The target is a Thoeris anti-defense Tad2 family protein from an unclassified Blautia.

Target sequence: MNIYNAVKQALQEKKVMYRREVAELLGCNIAVVIKPTNSYGCCVIETVRRMEGKWVVEKAGTLWNPTADDLQAEDWTSLE

Starting nanobody, numbered sequentially rather than by an antibody scheme: QVKLEESGGGLVQAGGSLRLSCAASERISGLFGMAWFRQAPGAEREFVAVISWEVGVTYYADSVKGRFTISRDNAKVTVYLQMNNLKREDTAVYFCAVLVGYRGYRRAENYDYWGQGTQVTVSS

A model of the two together, with the target as the first chain:
Amino acid sequence: MNIYNAVKQALQEKKVMYRREVAELLGCNIAVVIKPTNSYGCCVIETVRRMEGKWVVEKAGTLWNPTADDLQAEDWTSLE
Amino acid sequence: QVKLEESGGGLVQAGGSLRLSCAASERISGLFGMAWFRQAPGAEREFVAVISWEVGVTYYADSVKGRFTISRDNAKVTVYLQMNNLKREDTAVYFCAVLVGYRGYRRAENYDYWGQGTQVTVSS
Repeated sequence: MNIYNAVKQALQEKKVMYRREVAELLGCNIAVVIKPTNSYGCCVIETVRRMEGKWVVEKAGTLWNPTADDLQAEDWTSLE
Repeated sequence: QVKLEESGGGLVQAGGSLRLSCAASERISGLFGMAWFRQAPGAEREFVAVISWEVGVTYYADSVKGRFTISRDNAKVTVYLQMNNLKREDTAVYFCAVLVGYRGYRRAENYDYWGQGTQVTVSS
């Protein structure tokens, strides 16, 4: 999905979103996710690791600086 | 400055094989993946293959699946492309590229460092 629909869905469902092409290169145990929010003047980016069947924050969230590629991408996906 | 040095190109008959190598001059902070692109005369640069640096996951363009194999040597900061069953449509300049940071791997503009290119020519 595009970024508009990804953000809309993530806010509605209280989920996070990620780039499928990035996830493909990270493998199945690490994800880099975007948390859409209005609280910080920008969205938050986090690194999470799969631990014992659960996603655990490995790297504390920082402010996300999207690239032009991120804004035009069609491979945005939701993650719980 | 980081420099990428490609080698292994040349002239080969259709059905033949070549192995390309690309070495970075130094370690690269934030290295997410290394990839090969190619450009035929009058065409845009197209994605061929990528390997993720830490995990070693590979992806290929449909046109080369089953014929090309990408691999890496992390210690040497080097990526390889084994090209088998070469076809005339594989004729192009092959470029090695480095993806820094968490970005999509299919678009050439997402890559931070590029080699000068090595010519691969497939004759009938």

Every structure and every effect on binding described here is a computed prediction, not a measurement.

## Trial 1: positions 105 and 110

What happens when the binder has alanine in place of Tyr105 and glycine in place of Asn110? It ranks lower than the parent sequence, here the starting design, and cannot be placed reliably on the target. In CDR3, Tyr105 lay against the target's Glu21, Glu24 and Leu25, while Asn110 hydrogen-bonded to target Asp69. Losing either side chain could be responsible.

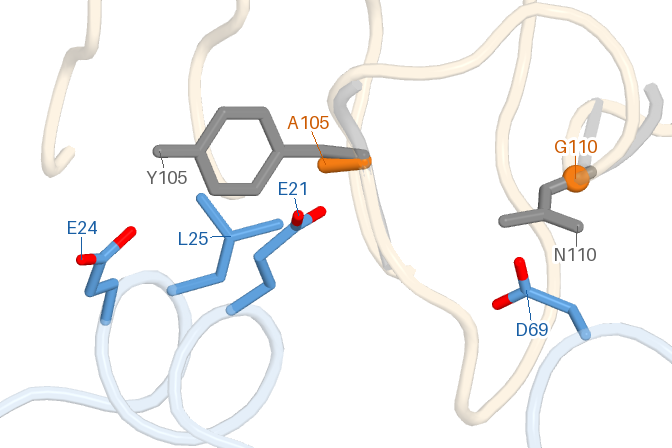
Ala105 and Gly110, laid onto the parent's pose near target Glu21, Glu24, Leu25 and Asp69, with old side chains gray, new ones orange and target residues blue. These views use one predicted model apiece and draw its polar contacts as dashes; the text counts only contacts that most of the models share.

## Trial 2: positions 57 and 102

How does the binder fare with asparagine in place of Val57 and histidine in place of Tyr102? It ranks about the same, so the parent sequence stays. Asn57 in CDR2 hydrogen-bonds to the backbone of target Glu24, which valine only grazed. His102 in CDR3 keeps tyrosine's contacts with target Val22 and Val32 and adds Leu26. The extra contacts bring no net benefit.

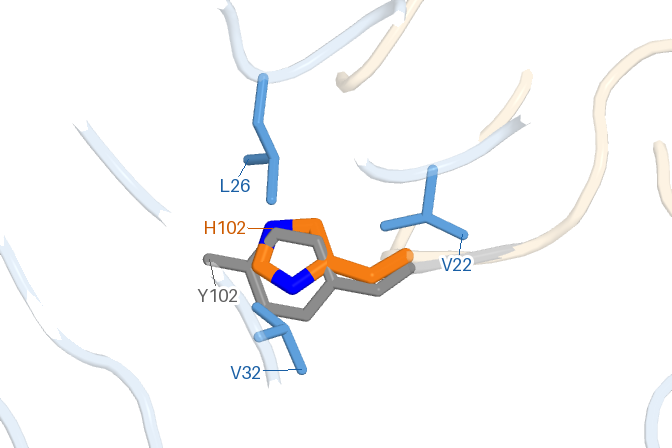
Histidine in place of Tyr102, beside target Val22, Leu26 and Val32.

## Trial 3: position 55

What does tyrosine in place of Val55 do? The variant ranks higher and becomes the parent sequence. Valine in CDR2 only brushed the target's Leu25 and Leu26, whereas the longer tyrosine rests against Leu26, Gly27 and Ile30. Covering this nonpolar patch probably helps. Binder Arg106 also gains a salt bridge to target Glu24.

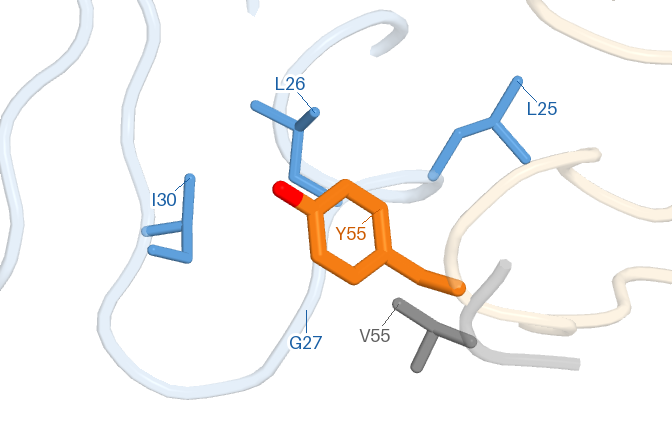
Tyrosine in place of Val55, with target Leu25, Leu26, Gly27 and Ile30.

## Trial 4: positions 104 and 106

What follows from methionine in place of Gly104 and histidine in place of Arg106? The ranking falls far lower, with no dependable model of the complex. Binder Gly104 sat close to the target's Arg19, Glu21, Val22 and Asp69, where methionine may not fit. Histidine is also shorter than arginine and mostly uncharged, a poorer partner for target Glu24.

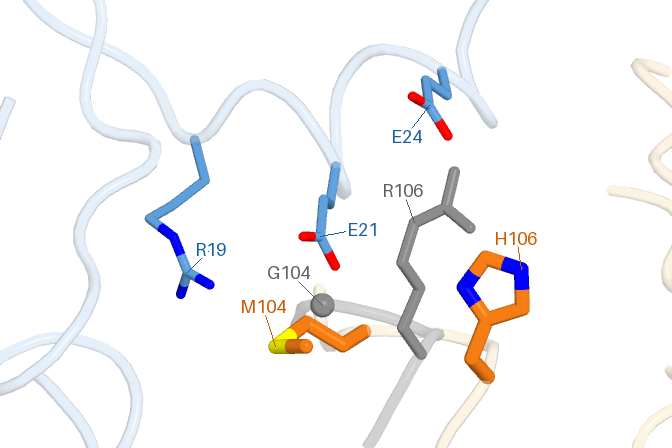
Methionine in place of Gly104 and histidine in place of Arg106, near target Arg19, Glu21 and Glu24.

## Trial 5: position 104

How about histidine in place of Gly104, alone? This ranks lower. The new ring meets target Glu21, but binder Tyr105 and Arg106 both lose their backbone hydrogen bonds to that residue. A side chain here seems to disturb the loop's fit, and new CDR2 contacts with target Glu58 and Lys59 do not compensate.

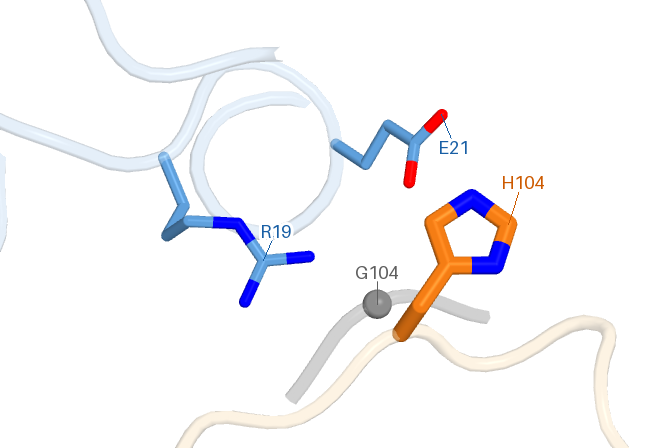
Histidine in place of Gly104, beside target Arg19 and Glu21.

## Trial 6: position 107

What is the effect of alanine in place of Arg107? The ranking is essentially unchanged, and the parent sequence is kept. The binder gives up this arginine's salt bridge to target Asp69, along with the one from its Arg106 to target Glu24. Neither appears essential, perhaps because water competes well for charged groups.

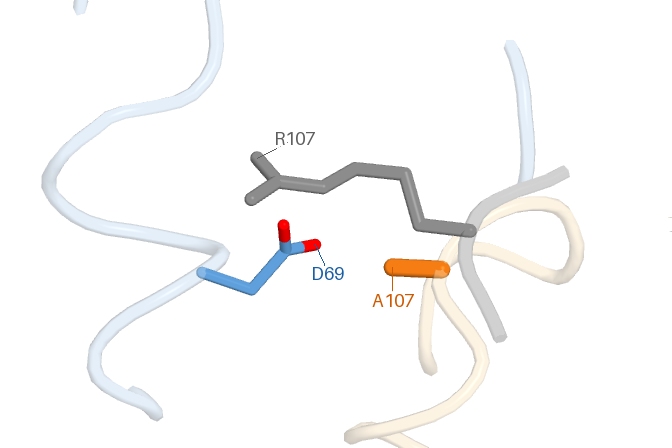
Alanine in place of Arg107, near target Asp69.

## Trial 7: position 106

Where does threonine in place of Arg106 leave the design? It ranks lower. Threonine keeps the backbone hydrogen bond to target Glu21 and adds another bond to it, but cannot form the salt bridge to target Glu24. That bridge vanished harmlessly in trial 6, so arginine's length or general attraction to this acidic helix may matter more.

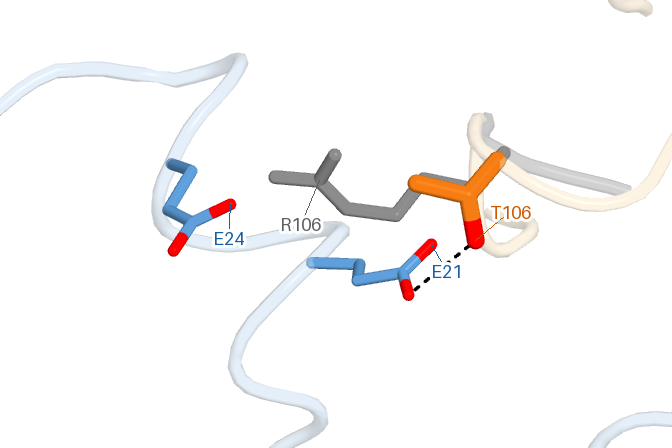
Threonine in place of Arg106, with target Glu21 and Glu24.

## Trial 8: positions 55 and 105

What comes of valine in place of Tyr55 and phenylalanine in place of Tyr105? The pair ranks level with the parent sequence and is not carried forward. Val55 retains target Leu26 but loses Gly27 and Ile30. Phe105, lacking a hydroxyl, lets go of target Glu24 while holding Glu21 and Leu25. Since this undoes the mutation from trial 3, phenylalanine may be making up the difference.

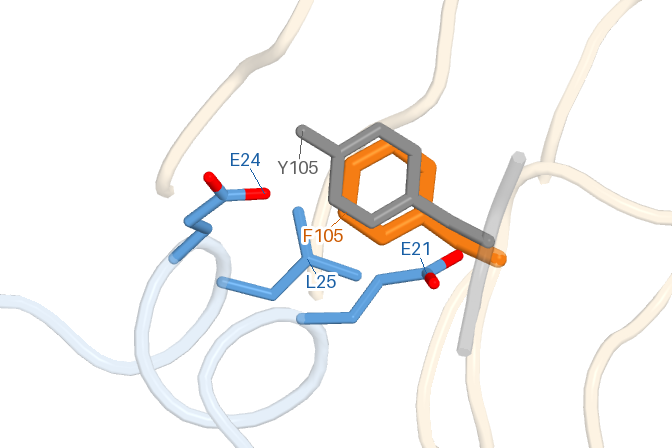
Phenylalanine in place of Tyr105, beside target Glu21, Glu24 and Leu25.

## Trial 9: positions 55 and 105

And with histidine in place of Tyr55 and lysine in place of Tyr105? The variant ranks far lower, and its position on the target is uncertain. Both binder tyrosines covered nonpolar surface, at target Leu26 and Ile30 and at target Leu25 respectively. Lysine might seem suited to the nearby glutamates, but it offers no flat ring, and histidine is smaller and more polar than tyrosine.

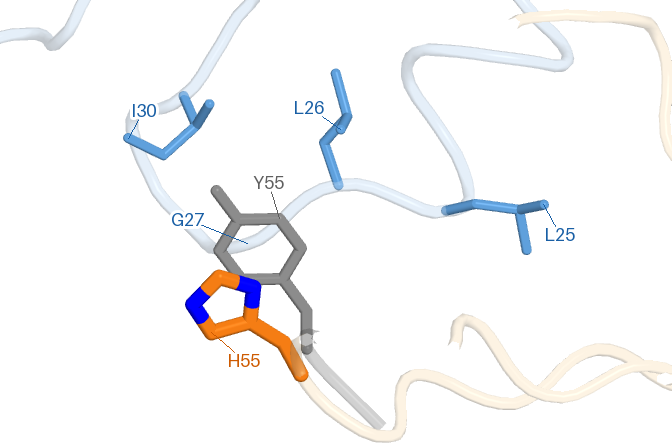
Histidine in place of Tyr55, laid onto the parent's pose near target Leu25, Leu26, Gly27 and Ile30.

## Trial 10: positions 32 and 110

What happens with isoleucine in place of Phe32 and isoleucine in place of Asn110? A far lower ranking results, with no trustworthy binding arrangement. Phe32 in CDR1 spanned the target's Val22, Leu25 and Leu26, which the shorter, branched isoleucine may be unable to do. Isoleucine also cannot reproduce asparagine's hydrogen bond to target Asp69.

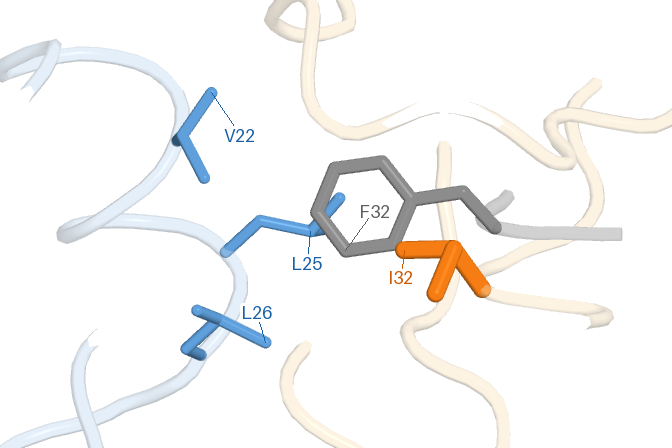
Isoleucine in place of Phe32, with target Val22, Leu25 and Leu26.

## Trial 11: positions 32 and 110

How do histidine in place of Phe32 and leucine in place of Asn110 compare with the parent sequence? Together they rank far lower. Binder His32 keeps only target Leu25, losing Val22 and Leu26. Leu110 still touches target Asp69, but without a hydrogen bond. A polar ring now faces nonpolar surface and a nonpolar group faces a charge, and either mismatch could be costly.

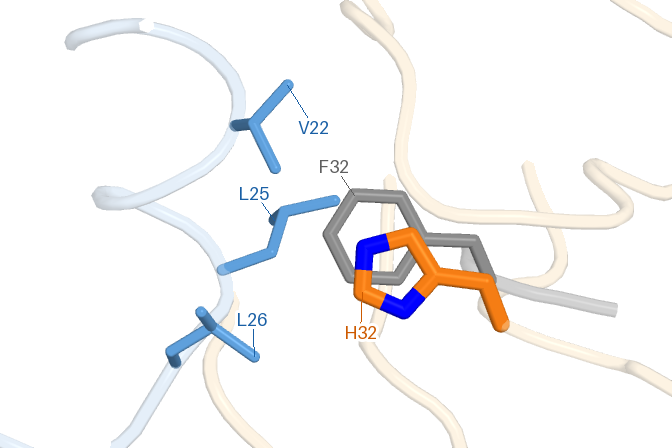
Histidine in place of Phe32, with target Val22, Leu25 and Leu26.

## Trial 12: positions 57 and 103

What do asparagine in place of Val57 and histidine in place of Arg103 bring? The design ranks higher, and both mutations enter the parent sequence. Valine leaned on target Leu25, whereas Asn57 hydrogen-bonds to the backbone of target Glu24 and Leu26, and binder Tyr59 gains a bond to the Glu24 backbone too. His103, like the arginine, only skims target Val22 and Thr67, now also Asp70. Asn57 was part of an unchanged result in trial 2, so neither mutation can claim the credit alone.

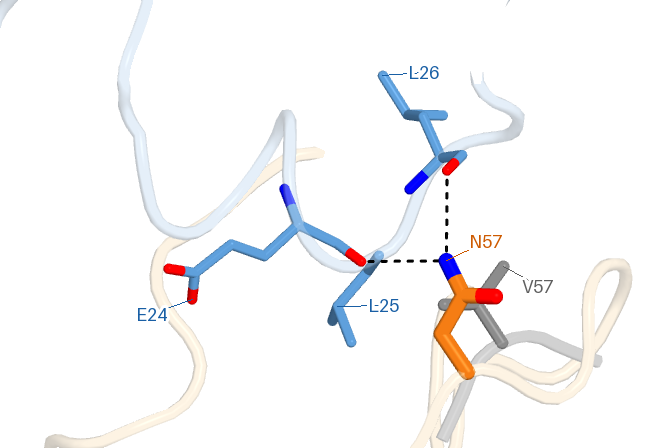
Asparagine in place of Val57, beside target Glu24, Leu25 and Leu26.

## Trial 13: positions 102 and 104

What if the binder carries arginine in place of Tyr102 and tyrosine in place of Gly104? It drops far lower in rank, and no reliable pose emerges. Arginine would bring a charge to the target's nonpolar Val22, Leu26 and Val32, while tyrosine would need room beside target Arg19 and Glu21. Either could upset the fit.

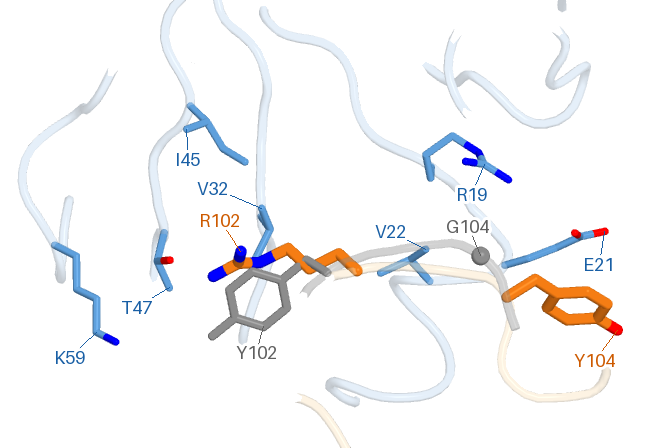
Arginine in place of Tyr102 and tyrosine in place of Gly104, amid target Arg19, Glu21, Val22 and Val32.

## Trial 14: position 104

What does asparagine in place of Gly104 do? It ranks far lower. Asn104 gains a hydrogen bond to target Glu21, but the CDR2 contacts shift: binder Asn57 and Tyr59 lose their bonds to the backbone of target Glu24, while others form nearby. These exchanges hardly explain so large a fall. The loop may need glycine's small size or backbone freedom.

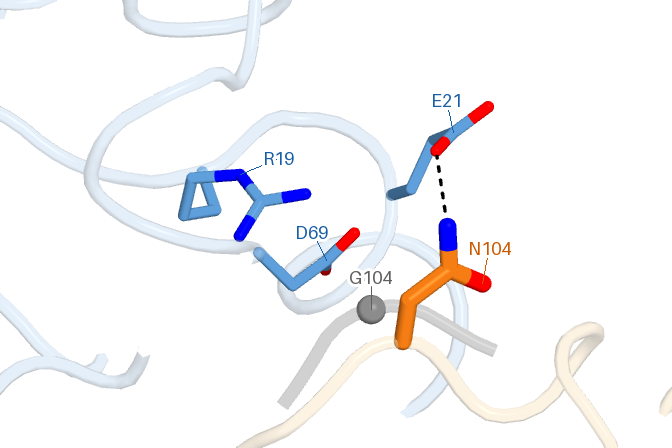
Asparagine in place of Gly104, near target Arg19, Glu21 and Asp69.

## Trial 15: positions 57 and 104

What is the result of serine in place of Asn57 and glutamine in place of Gly104? This variant ranks far lower and cannot be positioned with confidence. Serine may be too short for asparagine's bonds to the backbone of target Glu24 and Leu26. Glutamine is the likelier cause, given trials 5 and 14, though it is not tested alone.

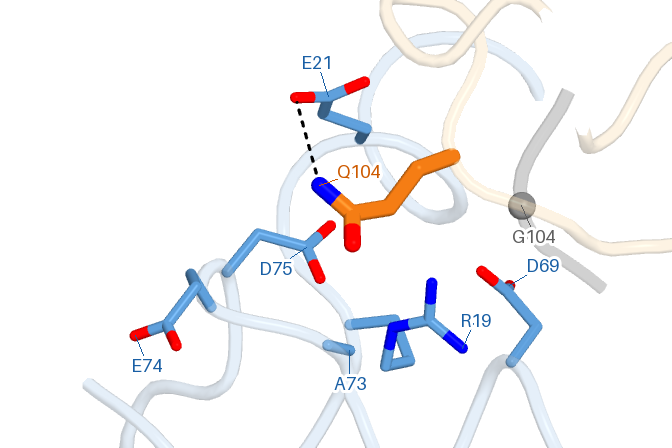
Glutamine in place of Gly104, near target Arg19, Glu21 and Asp69.

## Trial 16: positions 52 and 105

How does the design respond to asparagine in place of Ser52 and phenylalanine in place of Tyr105? It ranks higher and takes over as the parent sequence. Asn52 in CDR2 preserves serine's hydrogen bond to the backbone of target Leu25. Phe105 still lies against target Glu21, Glu24 and Leu25, losing only the hydroxyl's bond.

Elsewhere, binder Asn57 loses both bonds to the target backbone, while binder Tyr55 hydrogen-bonds to target Glu58. Binder Glu54 pairs with target Lys59, though it also nears the like-charged Glu58. Similar new contacts appeared in lower-ranking variants, so the source of the gain is unclear.

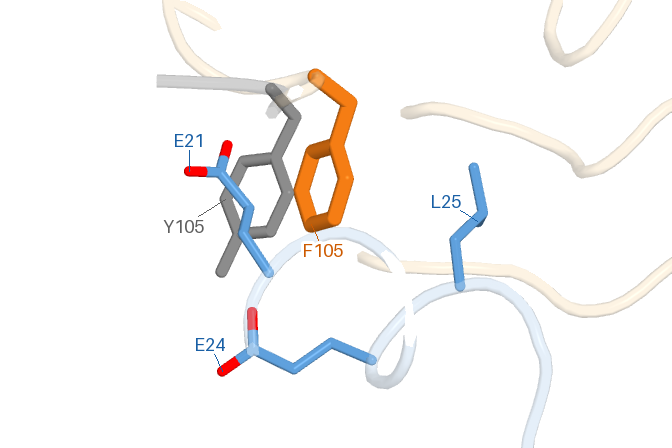
Phenylalanine in place of Tyr105, against target Glu21, Glu24 and Leu25.

## Trial 17: position 32

What about leucine in place of Phe32? The ranking is far lower. Leucine holds on to target Leu25 but loses Val22 and Leu26, just as histidine did. This single mutation suggests that being nonpolar is not enough, and that the patch needs the breadth of a phenyl ring.

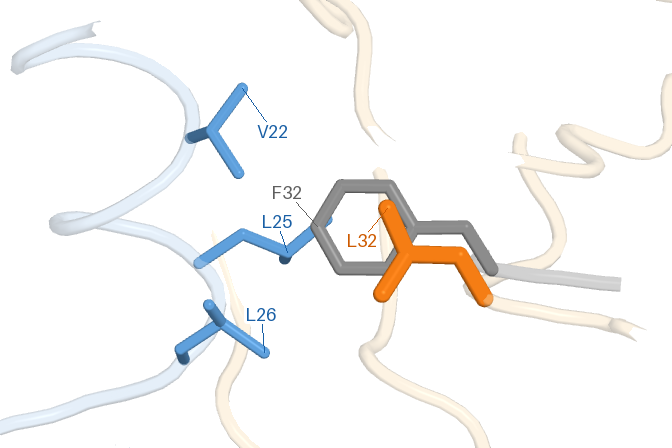
Leucine in place of Phe32, with target Val22, Leu25 and Leu26.

## Trial 18: positions 55 and 102

What follows from histidine in place of Tyr55 and alanine in place of Tyr102? The pair ranks far lower. Binder His55 keeps target Ile30 and the bond to Glu58 but loses Leu26. Ala102 retains target Val32 and gains a backbone hydrogen bond to Trp64, yet gives up Val22 and Ile45. Binder Asn52 also loses its bond to target Leu25. Reduced nonpolar coverage is a plausible cause.

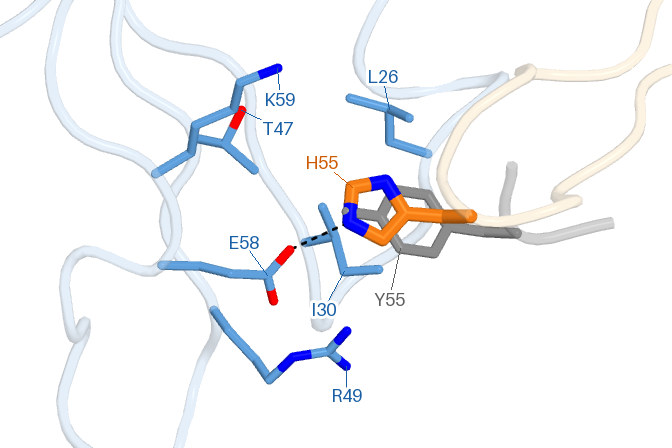
Histidine in place of Tyr55, near target Leu26, Ile30 and Glu58.

## Trial 19: position 105

What happens with leucine in place of Phe105? The design ranks far lower. Leucine keeps target Glu21 and Leu25 and trades Glu24 for Val22. Meanwhile binder Asn52 loses its hydrogen bond to target Leu25, and binder Tyr55 leaves target Leu26. The flat ring may help seat the whole interface, including CDR2.

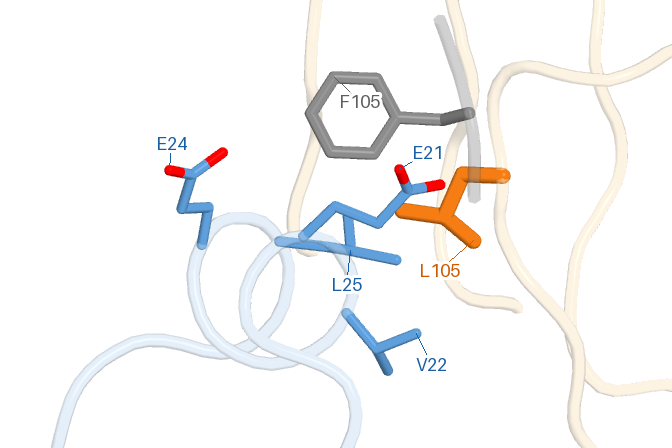
Leucine in place of Phe105, with target Glu21, Val22, Glu24 and Leu25.

## The resulting design

The best design comes from trial 16 and carries Asn52, Tyr55, Asn57, His103 and Phe105. It ranks far higher than the starting nanobody, and its interface is predicted with confidence.

Final sequence: QVKLEESGGGLVQAGGSLRLSCAASERISGLFGMAWFRQAPGAEREFVAVINWEYGNTYYADSVKGRFTISRDNAKVTVYLQMNNLKREDTAVYFCAVLVGYHGFRRAENYDYWGQGTQVTVSS

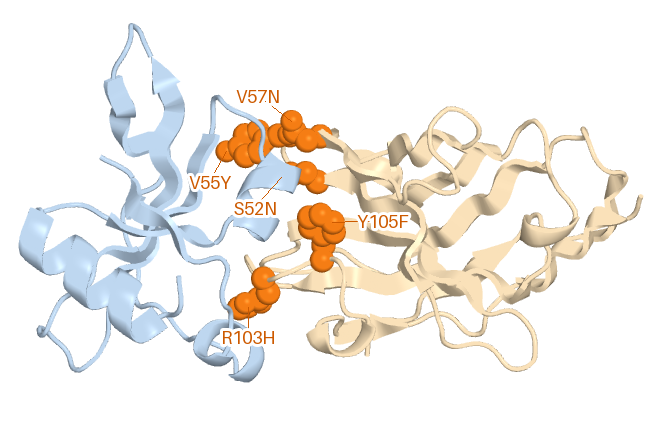
The final complex, with the target pale blue, the binder pale orange and side chains that differ from the start as orange spheres.

## What the target asks of a binder

The predictions favor aromatic rings around the target's helical stretch from Glu21 to Leu26. Binder position 32 wants phenylalanine across target Val22, Leu25 and Leu26. Position 105 wants phenylalanine or tyrosine against target Glu21 and Leu25. At both, even leucine ranks far lower. Tyrosine at 55 extends the coverage to target Ile30, and a ring at 102 covers target Val22 and Val32, with histidine tolerated in one paired trial.

The predictions also favor glycine at binder position 104 and arginine at 106, whose backbone hydrogen-bonds to target Glu21. Asparagine at 110, bonded to target Asp69, is worth keeping, although it was never changed alone, while Arg107 appears dispensable. The binder's Asn52, Asn57 and His103 suit the polar parts of the site, but each arrived with a second mutation.

Avoid any side chain at 104, replacing the central rings with aliphatic or charged residues, and judging a mutation by one new hydrogen bond. In these models, the fit of the loops and the coverage of nonpolar surface seem to count for more.